The target is a Ryanodine receptor Ryr domain-containing protein from Paludibacter sp.

Target sequence: MVCAAKKSGTIVYDPQPIDLEDVELTENMIELREAIAENAHDVWAAARINEGWTVGLVRDDDKKQHPDLIPYADLPDSEKQYDRDMAMNTIKLVRKLGYDFVKHSNKELQRLLINKLRAQEEIYHCKKCGASVFKWQLYCDQCGNKLENNDFCN

Starting minibinder sequence: QDRDRRRRRDRRRDFRERYFSPQYFQSLFAFLQSYFGGLSEDAAEFRRDLSSALRDLLRAYDNERFQ

Folding the sequences together gives this model.
Amino acid sequence: MVCAAKKSGTIVYDPQPIDLEDVELTENMIELREAIAENAHDVWAAARINEGWTVGLVRDDDKKQHPDLIPYADLPDSEKQYDRDMAMNTIKLVRKLGYDFVKHSNKELQRLLINKLRAQEEIYHCKKCGASVFKWQLYCDQCGNKLENNDFCN
Amino acid sequence: QDRDRRRRRDRRRDFRERYFSPQYFQSLFAFLQSYFGGLSEDAAEFRRDLSSALRDLLRAYDNERFQ
């Protein structure tokens, strides 16, 4: 049931975020948390650099300077924590919505799965490097090429 | 008090610039789809489900974390 309207004839926005307190993270998700956090930082930093920002001791919008315009790995832990919190909540949200994570970069497992499914005659090939891929793969596990519908061939 | 207030304002602006941007959402979805390893047939539903829920989470976080 969607609760976006009120019976009093006045619509009040009442956001209903999903409760994440009962979602547990495994040790495998800690690596994913760091990758998501670093990506969020890098996307922000790249946008700032493209707009002419540089690193500085304090945030200064007039000079376009920010202290966090450095690599994620070099950030103090207190600064990383903001990105880590959002990454953790994102992972928990994905799992609460009923999705799960399978690490794409496990090349040996991917190769075993490809070989097993080859007998089912549903194997495709990456246009860039020729490696065997499945249609559900978003990126080639050998070369990293993004696999779009036109990038498959038999 | 002035130093603490400035730090709180800076952190809230940093948060909004980082997480309320289209670039963040697009990059996050591309990244997660890469990590899922082929949820292509569910991709549109996943984007809709996650986008709606994530926007609510971000708004609540912004209001409660930085008040």
């Amino acid at each position: 049931m969607v609760c976006a309207a009120k019976k009093s004839g006045t619509i009040v926005y009442d956001p209903q975020p999903i409760d994440l307190e009962d979602v547990e993270l495994t040790e495998n998700m800690i690596e994913l948390r760091e990758a998501i956090a670093e990506n969020a930082h890098d996307v922000w930093a790249a946008a700032r650099i493209n707009e002419g920002w540089t690193v500085g001791l304090v945030r200064d919008d007039d000079k376009k300077q920010h202290p966090d315009l450095i690599p994620y790995a070099d950030l103090p832990d207190s600064e990383k924590q903001y990105d880590r919190d959002m990454a953790m909540n994102t992972i928990k949200l994905v799992r609460k919505l009923g999705y799960d994570f399978v690490k794409h970069s496990n090349k040996e497992l991917q190769r075993l799965l490809i070989n097993k499914l080859r007998a089912q005659e549903e194997i495709y090939h990456c246009k860039k490097c020729g490696a065997s891929v499945f249609k559900w793969q978003l990126y080639c596990d050998q070369c990293g090429n993004k696999l779009e519908n036109n990038d498959f061939c038999n | 008090q002035d130093r603490d207030r400035r730090r709180r304002r800076d952190r809230r602006r940093d948060f909004r610039e980082r997480y309320f941007s289209p670039q963040y959402f697009q990059s996050l979805f591309a990244f997660l789809q890469s990590y899922f390893g082929g949820l292509s047939e569910d991709a549109a539903e996943f984007r809709r489900d996650l986008s709606s829920a994530l926007r609510d989470l971000l708004r609540a976080y912004d209001n409660e974390r930085f008040q």

All structures and binding changes described here were predicted by computation, not observed in experiments.

## Variant 1

The first variant carried p.Phe15Trp/p.Arg18Leu/p.Glu45Asp. In binder helix 1, Phe15 had rested on target Met86, while Arg18 lay against target Trp44 and formed a salt bridge with Asp83. Glu45, in helix 3, only grazed target Tyr99.

Computationally, it bound very unfavorably compared with the starting design, which remained the working design. No reliable pose emerged. Leucine cannot pair with aspartate, a plausible cost, though the mutations were not separated.

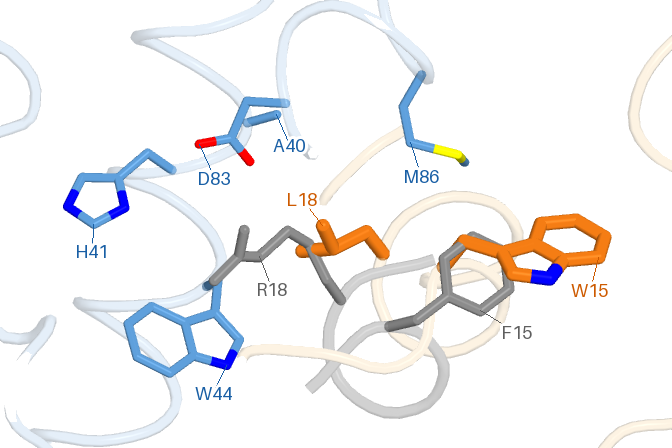
p.Arg18Leu/p.Phe15Trp near target Trp44, Asp83 and Met86, with old side chains gray, new ones orange and target residues blue. In every panel, a dashed line is a polar contact in that particular model; the discussion ignores those that don't recur across predictions.

## Variant 2

In p.Phe15Leu/p.Tyr19Leu/p.Phe46Ile, three aromatic residues became aliphatic. Phe15 and Tyr19 had shared target Met86, Tyr19 also hydrogen-bonding to Asp83, and Phe46 in helix 3 had covered target Val94 and Tyr99.

The variant was expected to fall far short of the working design in binding and had no dependable pose. Smaller nonpolar side chains probably covered less surface, and leucine could not supply the hydrogen bond.

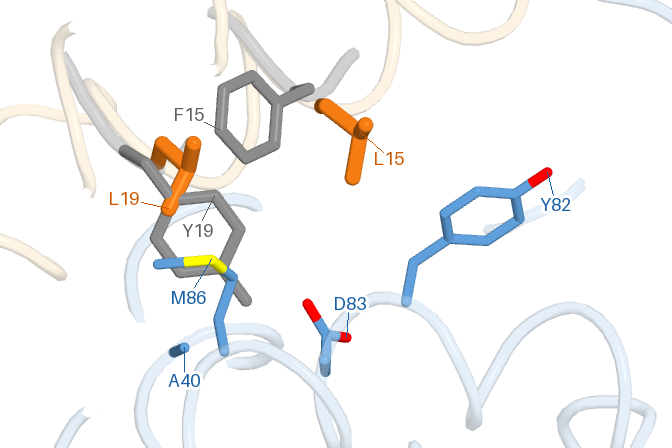
p.Tyr19Leu/p.Phe15Leu, overlaid on the earlier pose, near target Tyr82, Asp83 and Met86.

## Variant 3

The mutations p.Arg18Ala/p.Phe46Val/p.Leu57Phe shrank the binder residues contacting target Trp44 and Asp83 (Arg18) and Val94 and Tyr99 (Phe46). They also enlarged Leu57, which had met target Asn89 from helix 3.

With these mutations, the modelled complex weakened, and its arrangement was uncertain. The charge at position 18 was again missing, although lost packing at 46 or crowding at 57 could also have mattered.

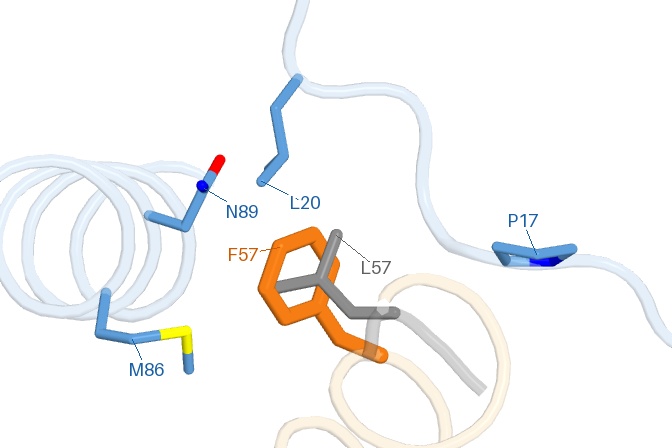
p.Leu57Phe near target Pro17, Leu20, Met86 and Asn89.

## Variant 4

Of the residues replaced in p.Gly37Leu/p.Arg65Ile/p.Phe66Ile, only Arg65 in helix 3 had a steady partner, target Tyr82. Gly37 and Phe66 sat in loops.

Computationally, this binder bound comparably to the working design and was not adopted. In a shifted pose, Leu37 reached target Val102, while neither isoleucine held a contact. The gain and loss may have cancelled.

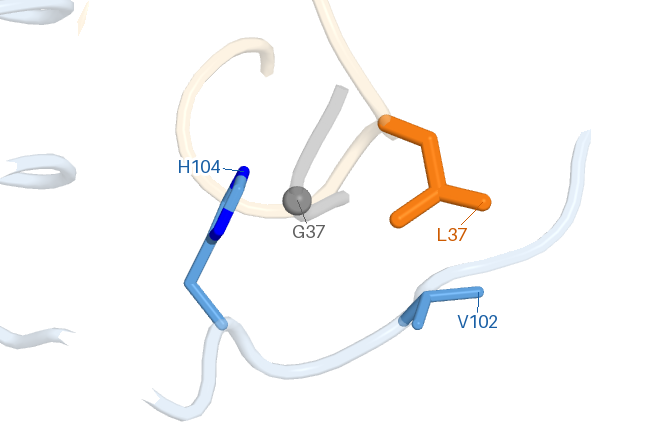
p.Gly37Leu near target Val102 and His104, with the old binder overlaid on the new pose.

## Variant 5

Next, p.Leu32Trp/p.Ser34Val/p.Gly37Val added bulk to helix 2 and the following loop. Binder Leu32 had pressed against target Phe101, Ser34 had brushed target His104, and Gly37 had no regular partner.

The variant was expected to fall short of the working design. It could not be placed reliably, so crowding of Phe101 by the large indole ring remained only a possible explanation.

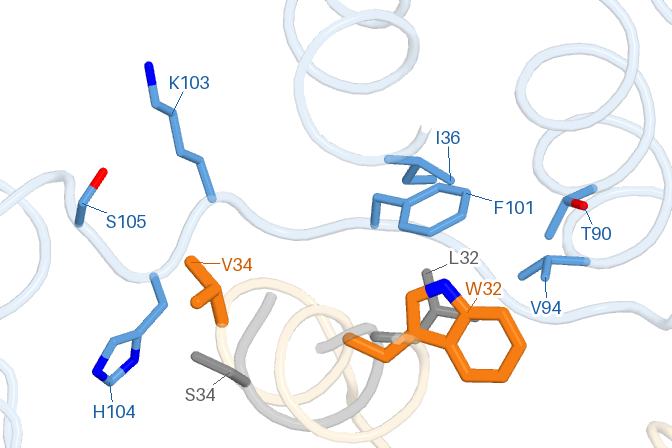
p.Leu32Trp/p.Ser34Val, overlaid on the earlier pose, near target Val94, Phe101 and His104.

## Variant 6

The set p.Arg13Glu/p.Glu17Asp/p.Gly37Lys altered charged residues in helix 1 and the noncontacting loop glycine. Arg13 had bridged to target Asp61 while lying against the like-charged Arg59. Glu17 had paired with target Arg48 and Arg59.

Owing to these mutations, the complex was predicted to weaken, with no clear pose. Glu13 might have repelled Asp61, and the shorter Asp17 might have struggled to reach the arginines.

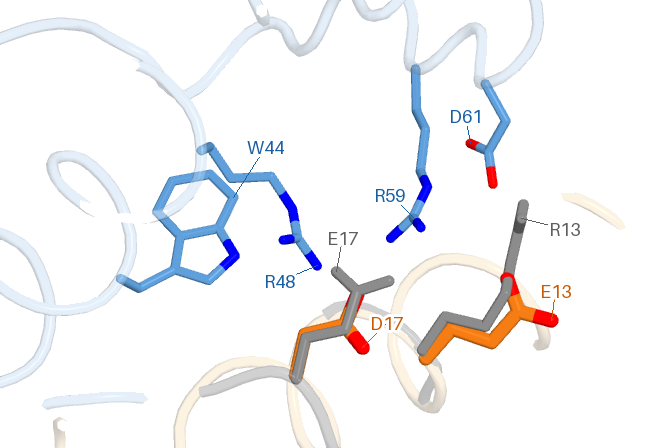
p.Glu17Asp/p.Arg13Glu, overlaid on the earlier pose, near target Arg48, Arg59 and Asp61.

## Variant 7

This variant combined p.Asp14Asn/p.Leu28Ala/p.Leu39Ile. In helix 1, Asp14 had formed a salt bridge with target Arg59 and a hydrogen bond with His66, close to the acidic Asp68. Leu28 in helix 2 had touched target Thr90, and loop residue Leu39 had no lasting contact.

Its computed binding compared very unfavorably with the working design, and no trustworthy pose was found. Any relief of repulsion from Asp68 was apparently outweighed, perhaps by the lost salt bridge or reduced packing at 28.

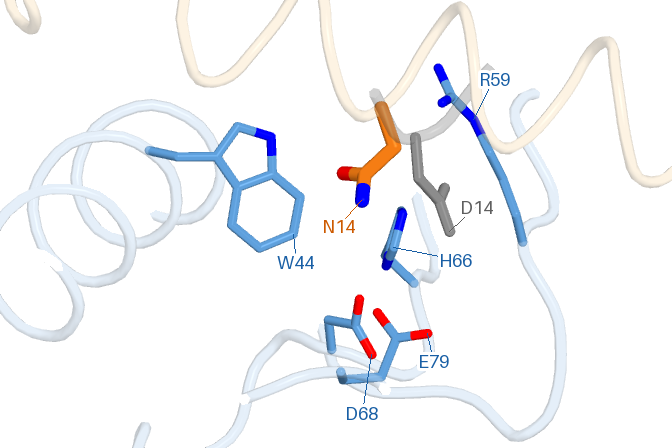
p.Asp14Asn near target Arg59, His66 and Asp68.

## Variant 8

Here p.Gly37Lys was tried alone, at a loop position without steady target contacts.

The variant was expected to roughly equal the working design and was not kept. Lys37 found no partner either. As the pose shifted, binder Phe66 gained target Tyr82, while Phe36 left Tyr99 and Leu50 left Leu93. This tolerance of lysine suggested that the helix 1 mutations had caused the decline in variant 6.

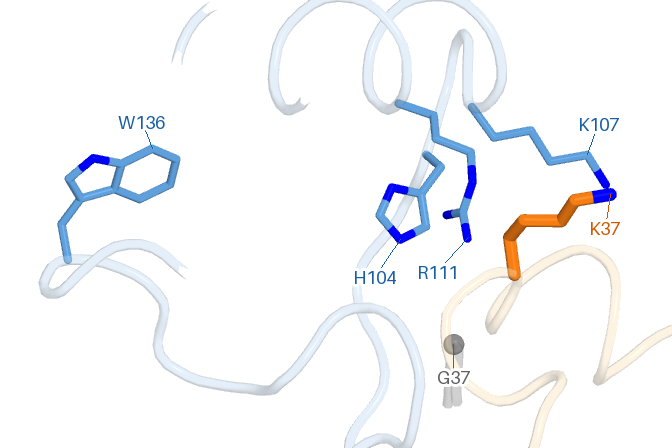
p.Gly37Lys near target His104, Lys107, Arg111 and Trp136.

## Variant 9

The mutations p.Arg11Gln/p.Tyr24Arg/p.Phe36Leu spanned the interface. Arg11 in helix 1 had hydrogen-bonded to target Tyr82, Tyr24 in helix 2 had covered Ala40, and loop residue Phe36 had met Val94, Tyr99 and Asp100.

With them, the modelled complex weakened greatly and lacked a well-defined pose. Putting a charge against the nonpolar Ala40 or removing one at position 11 may have hurt, but neither was tested alone.

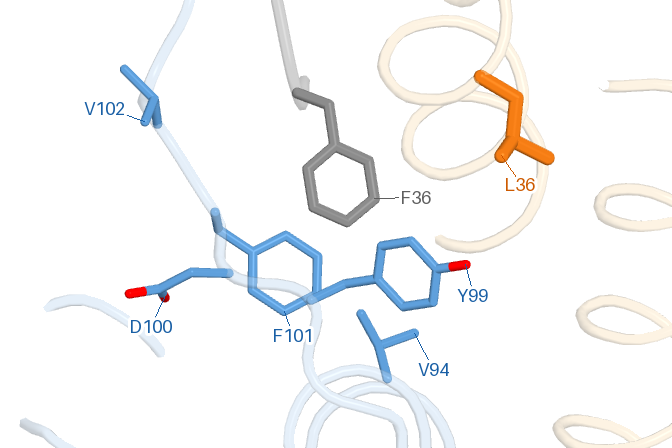
p.Phe36Leu, overlaid on the earlier pose, near target Val94, Tyr99 and Phe101.

## Variant 10

In p.Phe15Tyr/p.Tyr24Leu/p.Tyr35His, the outgoing rings had touched target Met86 (Phe15), Ala40 (Tyr24), and Leu32, Phe101 and Lys103 (Tyr35, in helix 2).

Computationally, this binder bound unfavorably compared with the working design, and its placement was unresolved. Smaller side chains at 24 and 35, or an added hydroxyl at 15, may have suited these largely nonpolar partners less well.

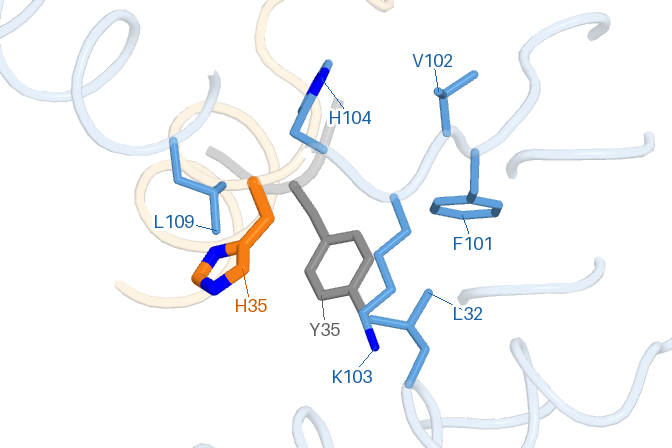
p.Tyr35His near target Leu32, Phe101 and Lys103.

## Variant 11

The single mutation p.Leu58Thr put a smaller, polar side chain in helix 3, where leucine had leaned on target Met86.

The variant was expected to far surpass the working design in binding, and replaced it. Thr58 still touched Met86, but the pose moved. Binder Arg7 gained salt bridges to target Asp68 and Glu79, and Phe15 reached Tyr82, while Arg11 lost its hydrogen bond to Tyr82 and Leu50 eased off Leu93. The benefit probably came from this reseating, since the local contact explained little.

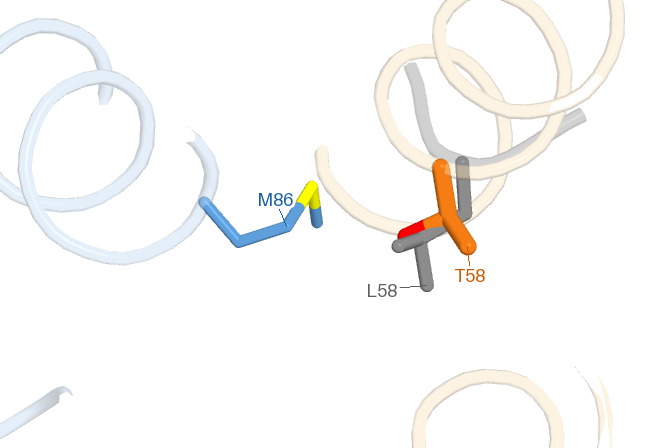
p.Leu58Thr beside target Met86.

## Variant 12

On the Thr58 background came p.Glu17Lys/p.Gly37Ser/p.Leu50Asp. Glu17 had bridged target Arg48 and Arg59, Gly37 had skimmed His104, and Leu50 in helix 3 had lightly touched Leu93, Val94 and Leu97.

Owing to these mutations, predicted binding weakened sharply, leaving no reliable pose. Lysine facing arginines and aspartate facing a hydrophobic patch were both likely mismatches.

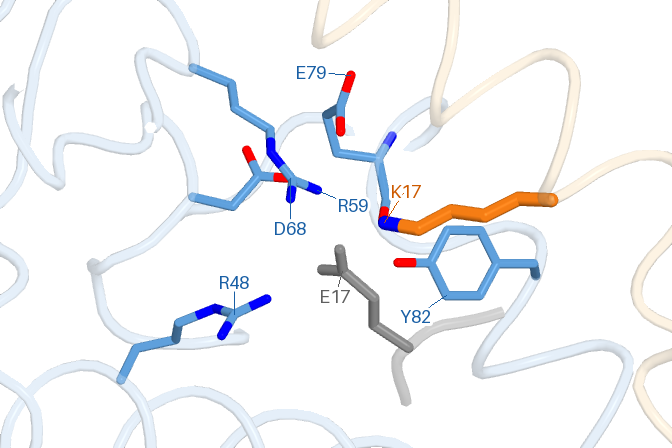
p.Glu17Lys, overlaid on the earlier pose, near target Arg48 and Arg59.

## Variant 13

The next set was p.Arg13Glu/p.Ala53Lys/p.Phe66Tyr. Arg13 had lain against target Arg59, Ala53 in helix 3 against Leu93, and Phe66 against Tyr82.

Computationally, the variant bound much less favorably than the working design and had no settled pose. Removing the like-charge pairing with Arg59 did not rescue it. Glu13 may have repelled nearby target Asp61, or the long, charged Lys53 may have fitted poorly against Leu93.

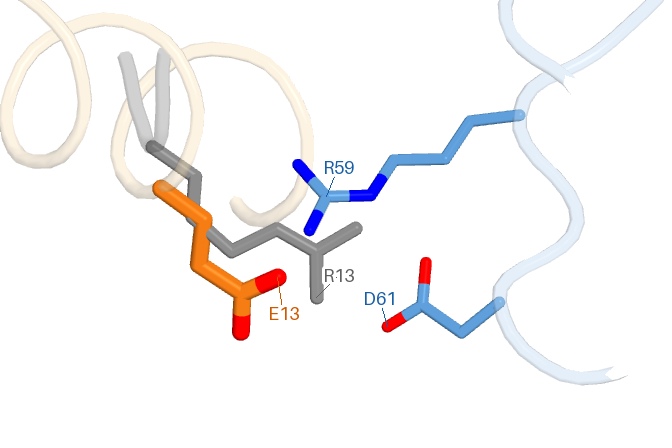
p.Arg13Glu near target Arg59 and Asp61.

## Variant 14

The mutation p.Tyr19His changed only the helix 1 tyrosine that contacted target Ala40, Tyr82 and Met86 and hydrogen-bonded to Asp83.

This variant was expected to fall far short of the working design. His19 retained the hydrogen bond and Met86 but lost Ala40 and Tyr82. In the shifted pose, binder Arg7 lost target Asp68 and Phe15 lost Tyr82, although Arg18 picked up Asp68 and Arg11 regained its bond to Tyr82. The hydrogen bond alone seemed insufficient without the larger ring's packing.

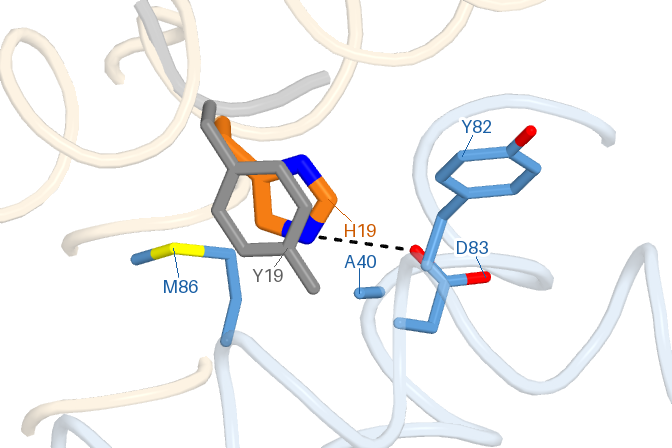
p.Tyr19His near target Ala40, Tyr82, Asp83 and Met86, with the old binder overlaid on the new pose.

## Variant 15

In p.Arg18Glu/p.Leu28Tyr/p.Gly37Ala, the replaced Arg18 had lain along target Ala40, Trp44 and Tyr82 and paired with Asp83. Leu28 had sat against target Ile36 and Thr90, and Gly37 had grazed His104.

With these mutations, the modelled complex weakened markedly and its geometry was uncertain. Glu18 probably repelled Asp83, and Tyr28 may have been too large.

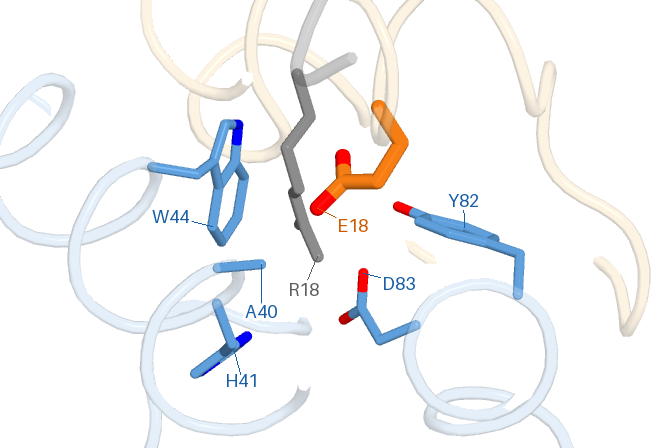
p.Arg18Glu, overlaid on the earlier pose, near target Trp44, Tyr82 and Asp83.

## Variant 16

The mutation p.Phe36Tyr added a hydroxyl to the loop ring then contacting target Asp100 and Phe101.

Computationally, this binder bound comparably to the working design, which was retained. The pose shifted, Tyr36 settled on target Tyr99 instead, and binder Tyr19 lost Tyr82. The loop apparently could trade one aromatic neighbor for another.

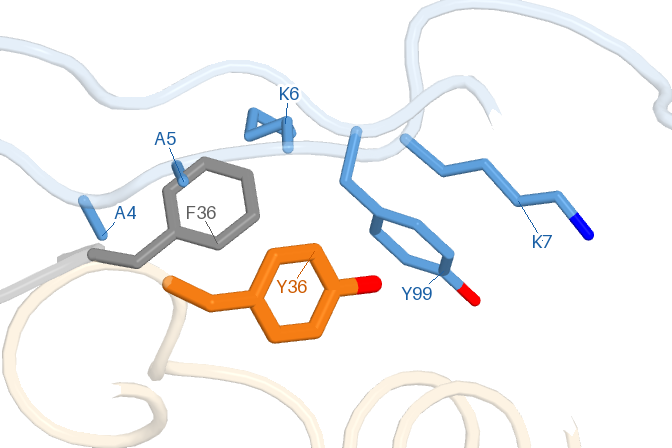
p.Phe36Tyr near target Lys6, Lys7 and Tyr99, with the old binder overlaid on the new pose.

## Variant 17

This variant carried p.Asp10Glu/p.Asp49Glu/p.Arg65Tyr. Asp10 in helix 1 had touched target Arg59. In helix 3, Asp49 had hydrogen-bonded to target Tyr99, and Arg65 no longer had a steady partner.

It was expected to surpass the working design in binding and took its place. Glu10 only brushed Arg59, Glu49 kept the hydrogen bond, and Tyr65 met target Gln81. A pose shift brought binder Gln26 against target Ser132, Gln137 and Asp141, while Phe31 lost Ala35, Tyr35 lost Lys103 and Phe36 lost Asp100. The new contacts may have outweighed those losses, but no mutation could be credited individually.

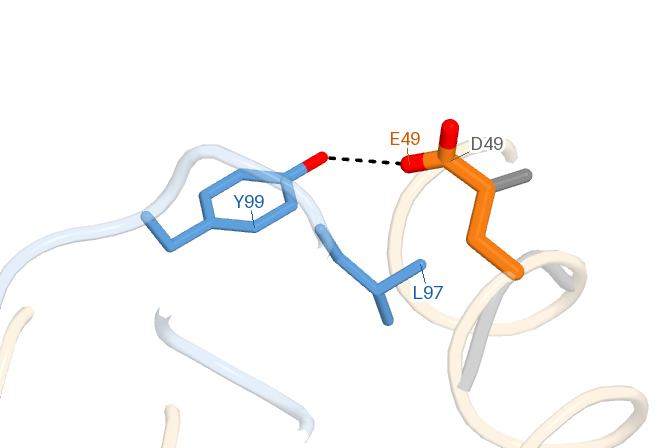
p.Asp49Glu near target Leu97 and Tyr99, with the old binder overlaid on the new pose.

## Variant 18

To that design were added p.Arg18Lys/p.Phe36Leu/p.Tyr61Met. Arg18 had contacted target Ala40, His41, Trp44 and Tyr82 and bridged to Asp83. Phe36 had barely reached target Asp100 and Val102. Tyr61 in helix 3 had covered target Tyr82 and Met86 and hydrogen-bonded to Asp85.

Owing to these mutations, the predicted complex strengthened, and they were carried forward. Lys18 preserved the salt bridge and the Ala40 and Trp44 contacts, Leu36 nestled against Val94 and Phe101, and Met61 lay on Asp85 and Met86. Binder Glu17 gained a hydrogen bond to target Trp44, while Gln26 lost its bond to Gln137 and Thr58 left Met86. Better loop packing with the charge at 18 intact was a plausible reason. Leu36 had also appeared in variant 9, so its companions or the background probably mattered there.

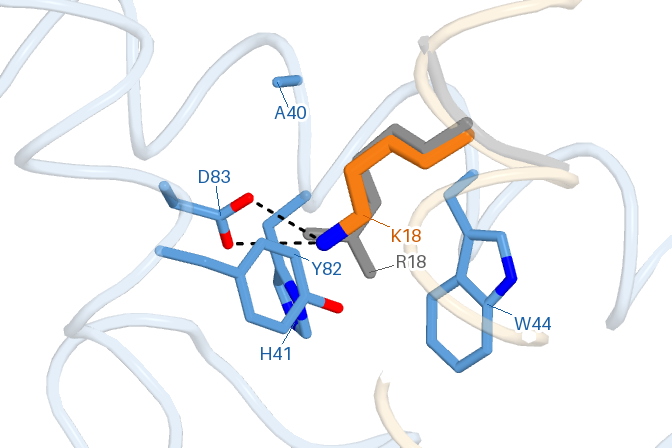
p.Arg18Lys near target Ala40, Trp44 and Asp83.

## The resulting design

Variant 18 was the best overall, with a confidently modelled interface and far better predicted binding than the start. It carried p.Asp10Glu/p.Arg18Lys/p.Phe36Leu/p.Asp49Glu/p.Leu58Thr/p.Tyr61Met/p.Arg65Tyr.

Final sequence: QDRDRRRRRERRRDFREKYFSPQYFQSLFAFLQSYLGGLSEDAAEFRRELSSALRDLTRAMDNEYFQ

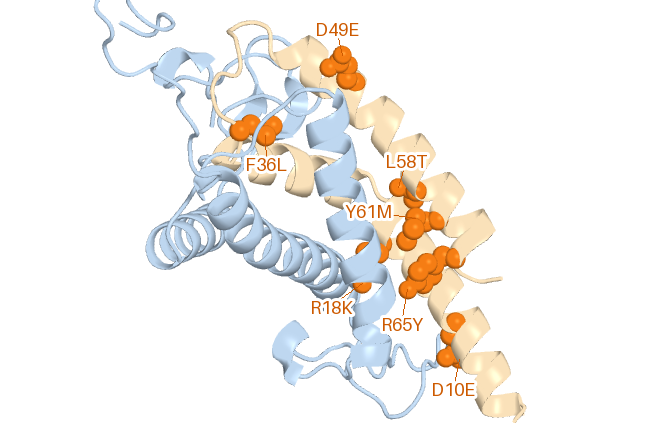
The whole final complex, with the target pale blue, the binder pale orange and side chains differing from the start as orange spheres.

## What the target wants

Along binder helix 1, the predictions favored matched charges: acids at 14 and 17 facing target Arg59 and Arg48, and basic residues at 7, 11, 13 and 18 facing target Asp68, Glu79, Asp61 and Asp83. Binder Phe15 and Tyr19 covered target Tyr82 and Met86. The evidence was clearest for Tyr19, which offered both a broad ring and a hydrogen bond to Asp83.

Elsewhere they favored hydrophobic side chains at binder positions 28, 31, 32, 35 and 36 against target Leu32, Ile36, Val94 and Phe101, with Phe46 on Tyr99 and a small Ala53 on Leu93. In the final model, binder Gln26, Phe29, Gln33 and Arg47 also engaged the target stretch from Ser132 to Gln142, though none was varied. Threonine was preferred to leucine at binder position 58, apparently through its effect on the pose, while position 37 tolerated lysine.

The predictions argued against reversing helix 1 charges, shrinking the rings at 19 and 46, and placing charges against the target's Leu93 patch. Apart from Tyr19, those warnings rested on combined mutations and were correspondingly less certain.